User: What is the target, and where does the binder sit?

The target sequence: MIRQNERENAMIYLYQMLVKAEAKIEDILGDDGLLSDDFSGVIDNVLENIRNYRTLLDQQLIDWTFERLGFIEQAILLLALAEQKVLDTPKSVIIDEAIILSKKFSDEDSYKLVNATLDKVIQ

The starting minibinder, 64 residues long: MSLLDEFLDAAKEFDEKLKKGELTKEDIEEFTNKFNELLSEVITKEEFIKAIKYYDKFQKFIRR

This is the structural model for those sequences.
């Protein structure tokens, strides 16, 4: 769980970008809100590829579109895709951590959608 | 009273009006403004979790 705080901070940063189109993560948690070097790279990858990632995720969602998801769910899915590409984190770890984020920050049942979508999208 | 307390009070009022079918455009704008004010402050992750659970659920409703 050493990386759990890093993923939380990155998810919060993405949430702010999705909601406001800007992010000031230091405004939320001071020093505890800082992005690591690794997850700064993950965030950069999300921002550079966000259109492609939205298209990919949209194709895997049944009965839903990516834009209809809550911003927390959007942030979790985007973070997971980028982490795999940038850090080469194993699929099982990415999904388990995304479920933890979903249960902590989103609706009680959101983890089911997160799990199913990532299982299809992540190789 | 903290900004978090003000936001939570606004969220409760918003939810009550939603249940009664009495929400106005001004209510939606006021709630959104309170959330944005809160996000401009230094708050803990626990406080963030409380705020986003209200806002994200209502945002899904508003965005349709």
């Amino acid at each position: 769980m050493i990386r759990q705080n890093e993923r939380e901070n990155a998810m919060i940063y993405l949430y702010q970008m999705l909601v406001k189109a800007e992010a000031k993560i230091e405004d939320i948690l001071g020093d505890d809100g800082l992005l690591s070097d690794d997850f700064s790279g993950v965030i950069d990858n999300v921002l550079e590829n966000i259109r492609n990632y939205r298209t990919l995720l949209d194709q895997q969602l049944i009965d839903w579109t990516f834009e209809r998801l809550g911003f927390i769910e959007q942030a979790i899915l985007l973070l997971a895709l980028a982490e795999q590409k940038v850090l080469d984190t194993p699929k099982s770890v990415i999904i388990d951590e995304a479920i933890i984020l979903s249960k902590k920050f989103s609706d009680e049942d959101s983890y089911k959608l997160v799990n199913a979508t990532l299982d299809k999208v992540i190789q | 009273m903290s900004l978090l307390d003000e936001f939570l009070d606004a969220a409760k009022e918003f939810d009550e009006k939603l249940k009664k079918g009495e929400l106005t455009k001004e209510d939606i704008e006021e709630f959104t403004n309170k959330f944005n004010e809160l996000l401009s402050e230094v708050i803990t992750k626990e406080e963030f979790i409380k705020a986003i659970k209200y806002y994200d659920k209502f945002q899904k409703f508003i965005r349709r």

Model: The target is the transcription antitermination factor NusB from Erysipelothrix sp. Its site combines hydrophobic residues, including Ile12, Tyr15, Phe71, Ile72 and Phe105, with exposed backbone and the acidic Glu8, Glu73 and Asp107. The binder meets it mainly through helix 3. All structures and binding outcomes here are computed predictions, not measurements.

User: What do E41Q and K53M do?

Model: The variant is level by the score. In helix 3, Met53 packs on target Phe105, which lysine only grazes, while loop residue 41 gives up marginal contacts. Backbone hydrogen bonds to target Asp27 and Ile28 disappear, perhaps offsetting the new packing.

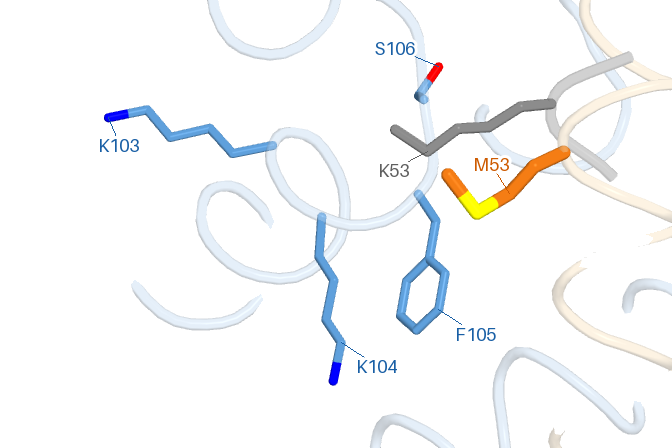
K53M beside target Lys104, Phe105 and Ser106, with the old side chain gray, the new one orange and target residues blue. The close-ups each come from a single predicted structure, whose polar contacts are dashed; a bond that most other predictions lack is treated as absent in the text.

User: And E41G with K57R?

Model: There is no predicted change to speak of. Position 41 still brushes target Asp27 and Ile28, and Arg57 in helix 3 scarcely reaches target Asp107. Both positions appear peripheral.

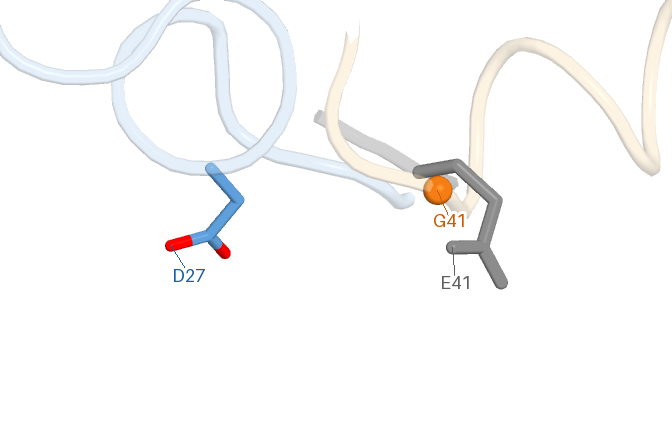
E41G near target Asp27.

User: How do F35K and Y55R fare?

Model: They bring a predicted loss, with no reliable pose. In the parent sequence, Phe35 in helix 2 rests against target Tyr15, while Tyr55 in helix 3 skims target Tyr15 and Val19. Positive charges may suit this greasy patch poorly.

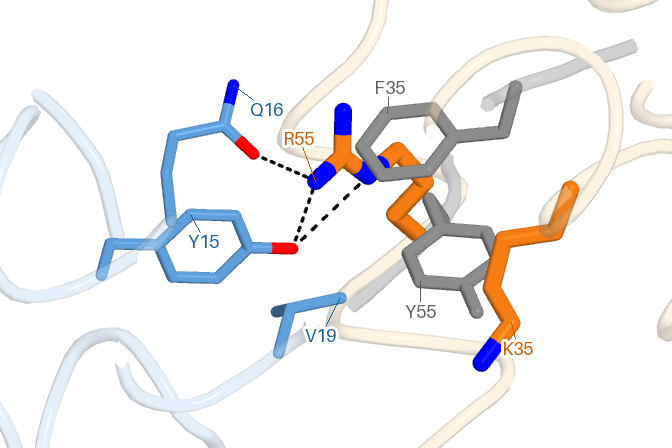
Y55R and F35K with target Tyr15, Gln16 and Val19.

User: What about I49D and D56F?

Model: This variant is far inferior by the score and cannot be placed confidently. Along helix 3, Ile49 normally packs on target Lys104 and Phe105, and Asp56 hydrogen-bonds to the backbone of target Phe71. Aspartate is a poor packing substitute, and a phenyl ring cannot make that bond, so either mutation could be responsible.

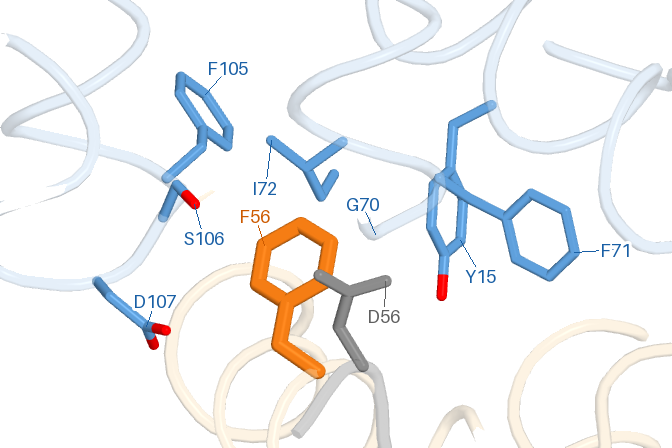
D56F overlaid on the earlier pose, near target Gly70, Phe71 and Ile72.

User: Suppose F35K comes with D56N?

Model: The result is a predicted loss, and the pose is uncertain. The ring against target Tyr15 goes again, while position 56 loses a charge that may strengthen its backbone bond. Their effects cannot be separated.

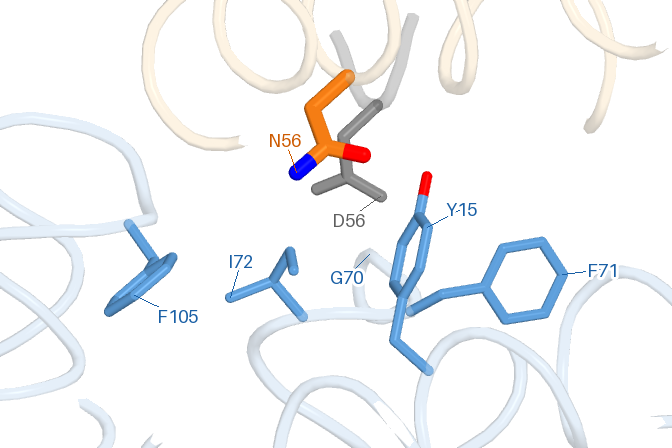
D56N overlaid on the earlier pose, beside target Tyr15, Gly70 and Phe71.

User: What happens with E41N and V42Y?

Model: It is roughly a tie by the score. Asn41 stays marginal, and Tyr42 trades valine's packing and backbone bond with target Asp27 for packing on target Gly30. This stretch of binder loop seems adaptable.

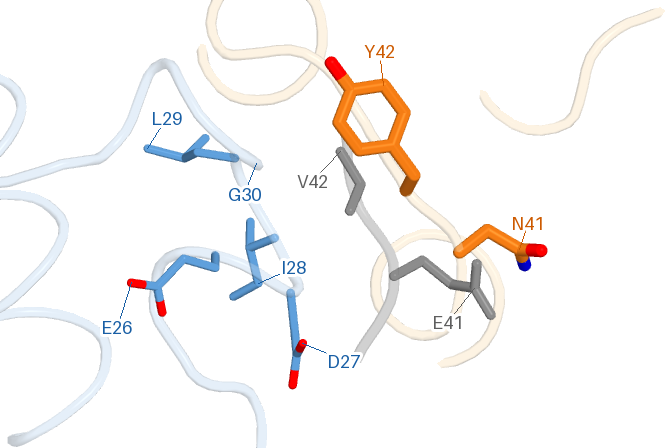
V42Y and E41N alongside target Asp27, Ile28 and Gly30.

User: And I43Y with K45Y?

Model: The pair is inferior by the score, with no trustworthy pose. Loop residue Ile43 normally lies against target Ile28. Lys45 in helix 3 forms a salt bridge with target Glu8 and a hydrogen bond with target Asn9. Tyrosine cannot replace that charge, and may be too bulky at 43.

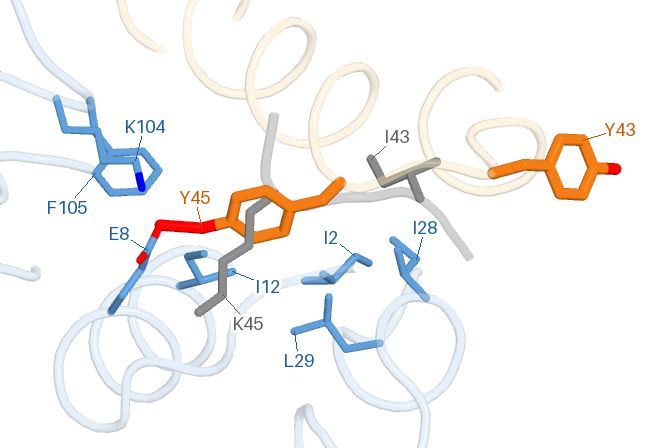
K45Y and I43Y among target Glu8, Ile12 and Ile28.

User: What do K45S and I49V give?

Model: A predicted loss, leaving the placement unresolved. Serine cannot form the bridge to target Glu8, and the shorter valine may cover target Phe105 less well.

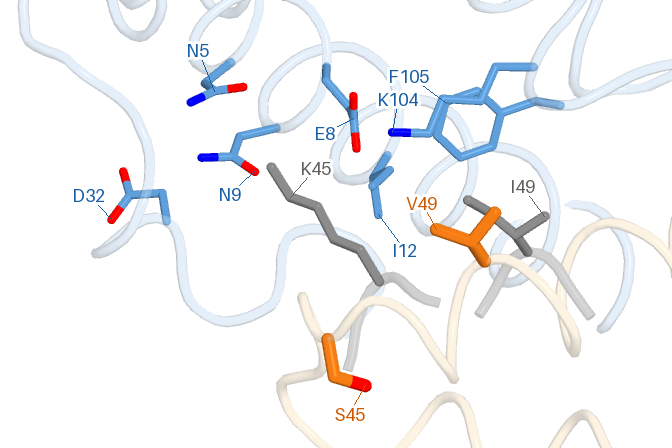
K45S and I49V near target Glu8, Asn9 and Phe105.

User: How about I52A and R63K?

Model: This variant is superior by the score and becomes the parent sequence. In helix 3, Ala52 keeps contact with target Tyr15 and Ile72 but leaves target Phe105, which binder Lys53 now meets. Binder Phe48 also reaches target Ile72, so the helix may settle more snugly. Near the binder's end, Lys63 retains arginine's bonds to the backbone of target Glu67 and Leu69, shifting its packing from target Phe71 to Glu67 and Arg68. Neither mutation can take sole credit.

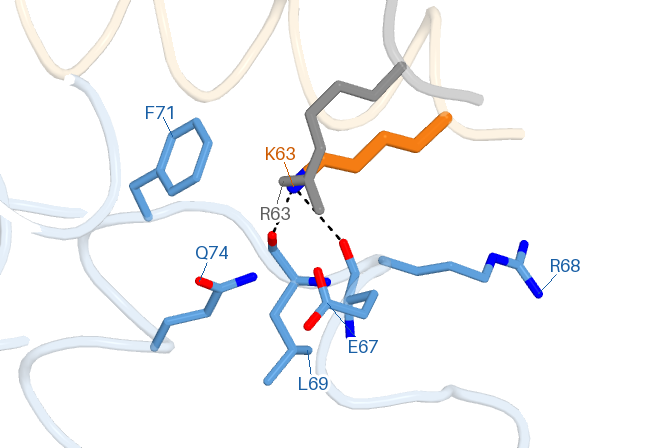
R63K with target Glu67, Arg68, Leu69 and Phe71.

User: What follows from I49M and K63R?

Model: The prediction hardly moves. Met49 covers target Lys104 and Phe105 as isoleucine does, while Arg63 returns to target Phe71 and drops the bond to target Leu69. Either long, positive side chain seems acceptable at 63.

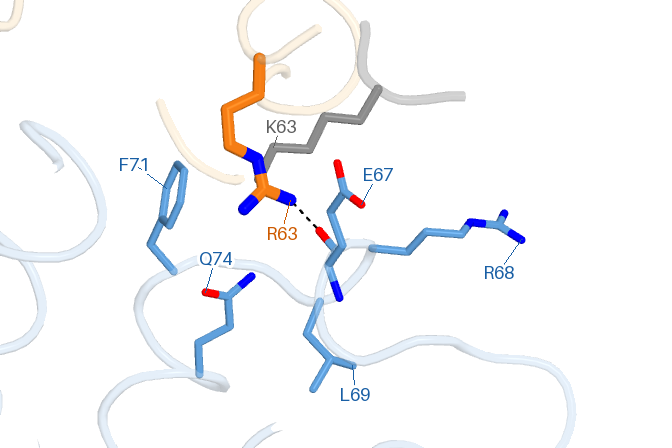
K63R near target Glu67, Leu69 and Phe71, with the old binder overlaid on the new pose.

User: And F48A with D56E?

Model: The predicted loss is large, and no dependable pose emerges. In the parent sequence, Phe48 in helix 3 nestles among target Ile12, Tyr15, Ile72 and Phe105, while Asp56 hydrogen-bonds to target Tyr15 and the backbone of Phe71 and Ile72. Alanine probably leaves a cavity, and glutamate may overreach despite keeping the charge.

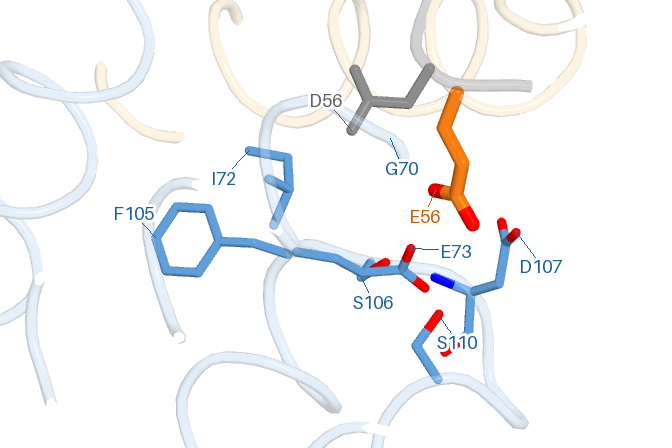
D56E overlaid on the earlier pose, among target Gly70, Ile72 and Glu73.

User: What about I43W and D56M?

Model: By the score they are far inferior, with the placement in doubt. Methionine cannot reproduce aspartate's bonds to the target backbone, and tryptophan may crowd target Ile28.

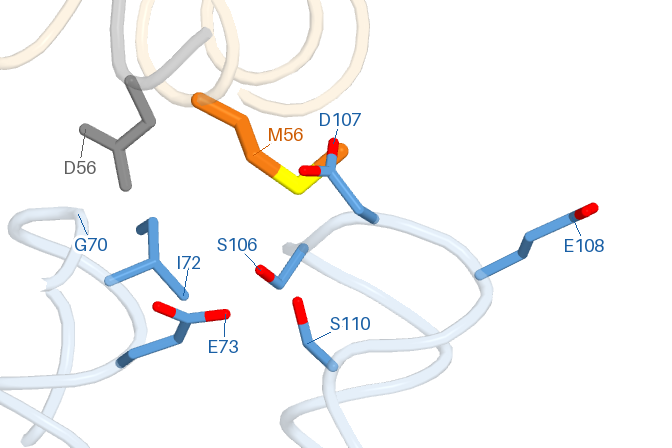
D56M overlaid on the earlier pose, near target Gly70, Ile72 and Asp107.

User: How do F48V and D56Y compare?

Model: They give a large predicted loss, again without a credible pose. Valine offers the target's hydrophobic cluster less surface than phenylalanine, and tyrosine probably fits badly where the compact aspartate meets the target backbone.

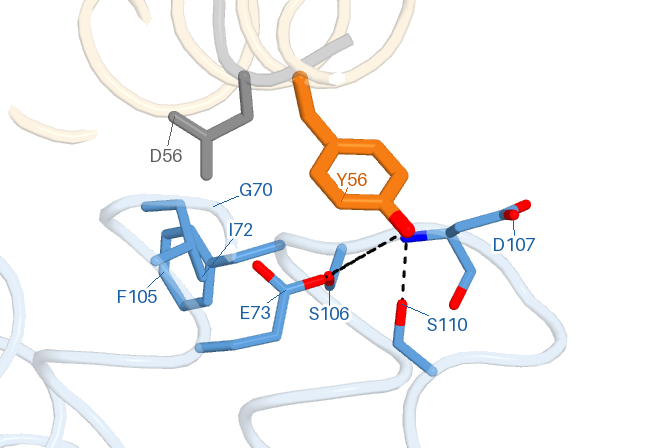
D56Y beside target Gly70, Ile72 and Glu73.

User: What do F35H and K50I do?

Model: They yield a predicted gain, and both carry forward. His35 preserves ring packing on target Tyr15 and Val19 and hydrogen-bonds to that tyrosine, while binder Asp56 stops doing so. Binder Ser40 adds a bond to target Lys20. Position 50 in helix 3 has no lasting target contact either way, though an indirect contribution remains possible.

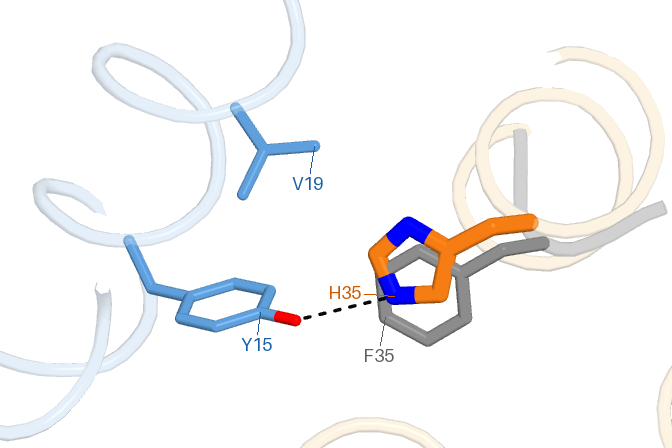
F35H with target Tyr15 and Val19.

User: And F31L with N36I?

Model: These helix 2 mutations are superior by the score and join the parent sequence. Ile36 packs on target Lys20, which asparagine only brushes, plausibly using the lysine's hydrocarbon stem. Binder Ser40 loses its bond there. Position 31 makes no steady target contact before or after, so contacts do not reveal its share.

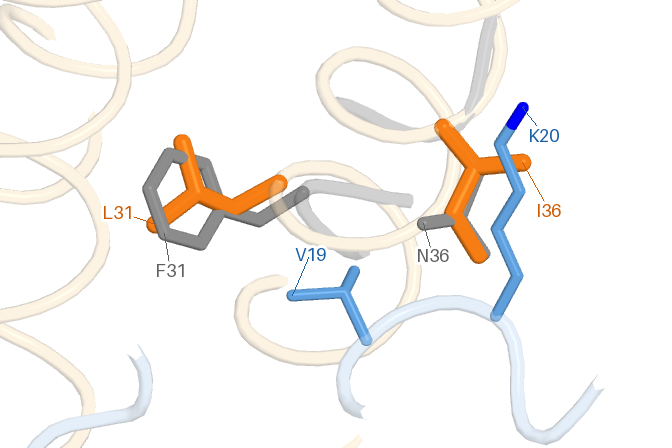
N36I and F31L shown with target Val19 and Lys20.

User: What happens with K60N and K63S?

Model: A large predicted loss follows. Asn60 in helix 3 forfeits lysine's salt bridges to target Glu73 and Asp107, and Ser63 keeps the backbone bond to target Glu67 but not Leu69. Binder Asp56 now lies close to target Glu73, suggesting that Lys60 also eases repulsion between acids.

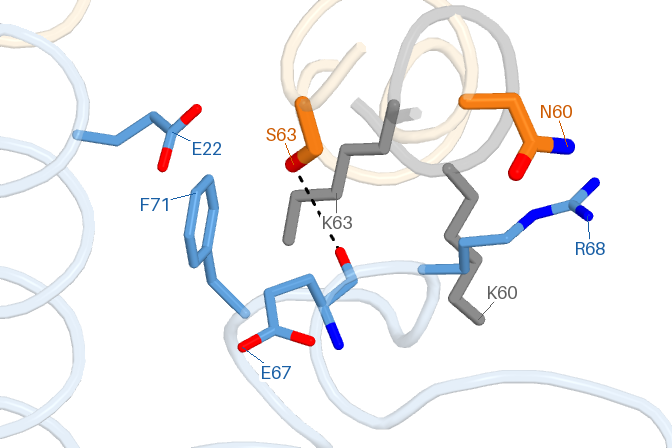
K63S and K60N near target Glu67, Arg68 and Phe71, with the old binder overlaid on the new pose.

User: How about I49M and Y55I?

Model: The variant is far inferior by the score. Met49 keeps isoleucine's partners, but Ile55 holds only target Phe71, whereas tyrosine also reaches target Val19. Binder Asp56 loses packing on target Phe71, and binder Lys63 its bond to target Leu69. The earlier tolerance of I49M points toward Y55I, without isolating it.

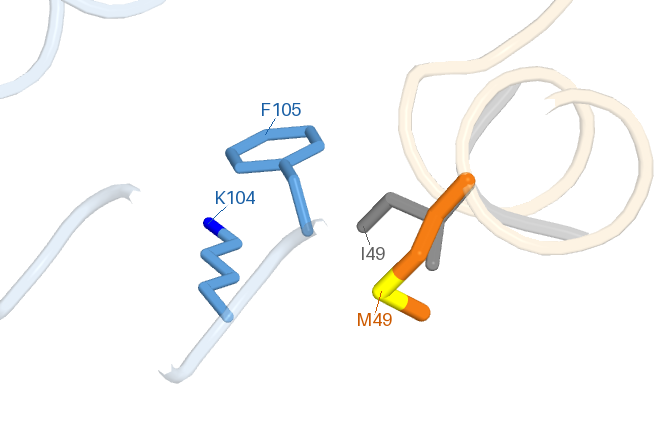
I49M against target Lys104 and Phe105.

User: And K45V with K60Y?

Model: That is a predicted loss. Val45 touches target Phe105 but surrenders polar links to target Asn5, Glu8 and Asn9, while Tyr60 finds no stable partner. Binder Asp56 again sits near target Glu73. The new packing apparently cannot replace the missing salt bridges.

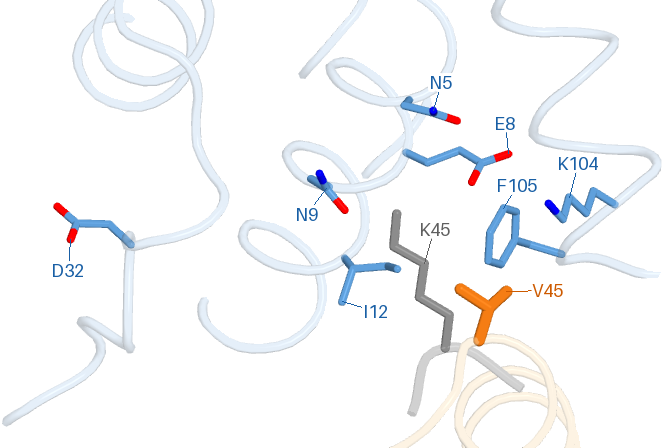
K45V near target Asn5, Glu8, Asn9 and Phe105.

User: Which design comes out best overall?

Model: The one carrying F31L, F35H, N36I, K50I, I52A and R63K. It is far superior to the start by the score, with a confidently predicted interface.

Its sequence: MSLLDEFLDAAKEFDEKLKKGELTKEDIEELTNKHIELLSEVITKEEFIIAAKYYDKFQKFIKR

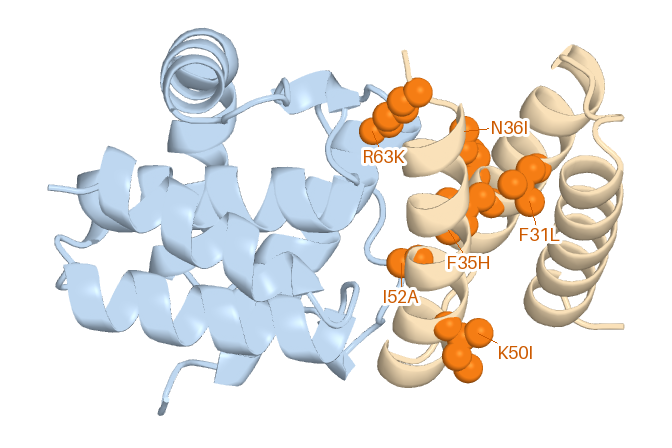
The final complex, with the target pale blue, the binder pale orange and side chains that differ from the start as orange spheres.

User: What does this target want from a binder?

Model: The predictions favor a hydrophobic face on helix 3: aromatic Phe48 in the central cluster, a nonpolar residue at 49, small Ala52, and Tyr55 spanning target Val19 and Phe71. Compact Asp56 meets the target backbone, Lys45 and Lys60 pair with target acids, and lysine or arginine at 63 reaches backbone carbonyls. On helix 2, they favor His35 against target Tyr15 and Ile36 along target Lys20. Binder positions 41, 42 and 57 appear more permissive.

Because the mutations come in pairs, these preferences are inferences. The predictions argue against replacing Asp56, shrinking Phe48 or Tyr55, removing the positive charges at 45 and 60, or putting charges at 35, 49 and 55.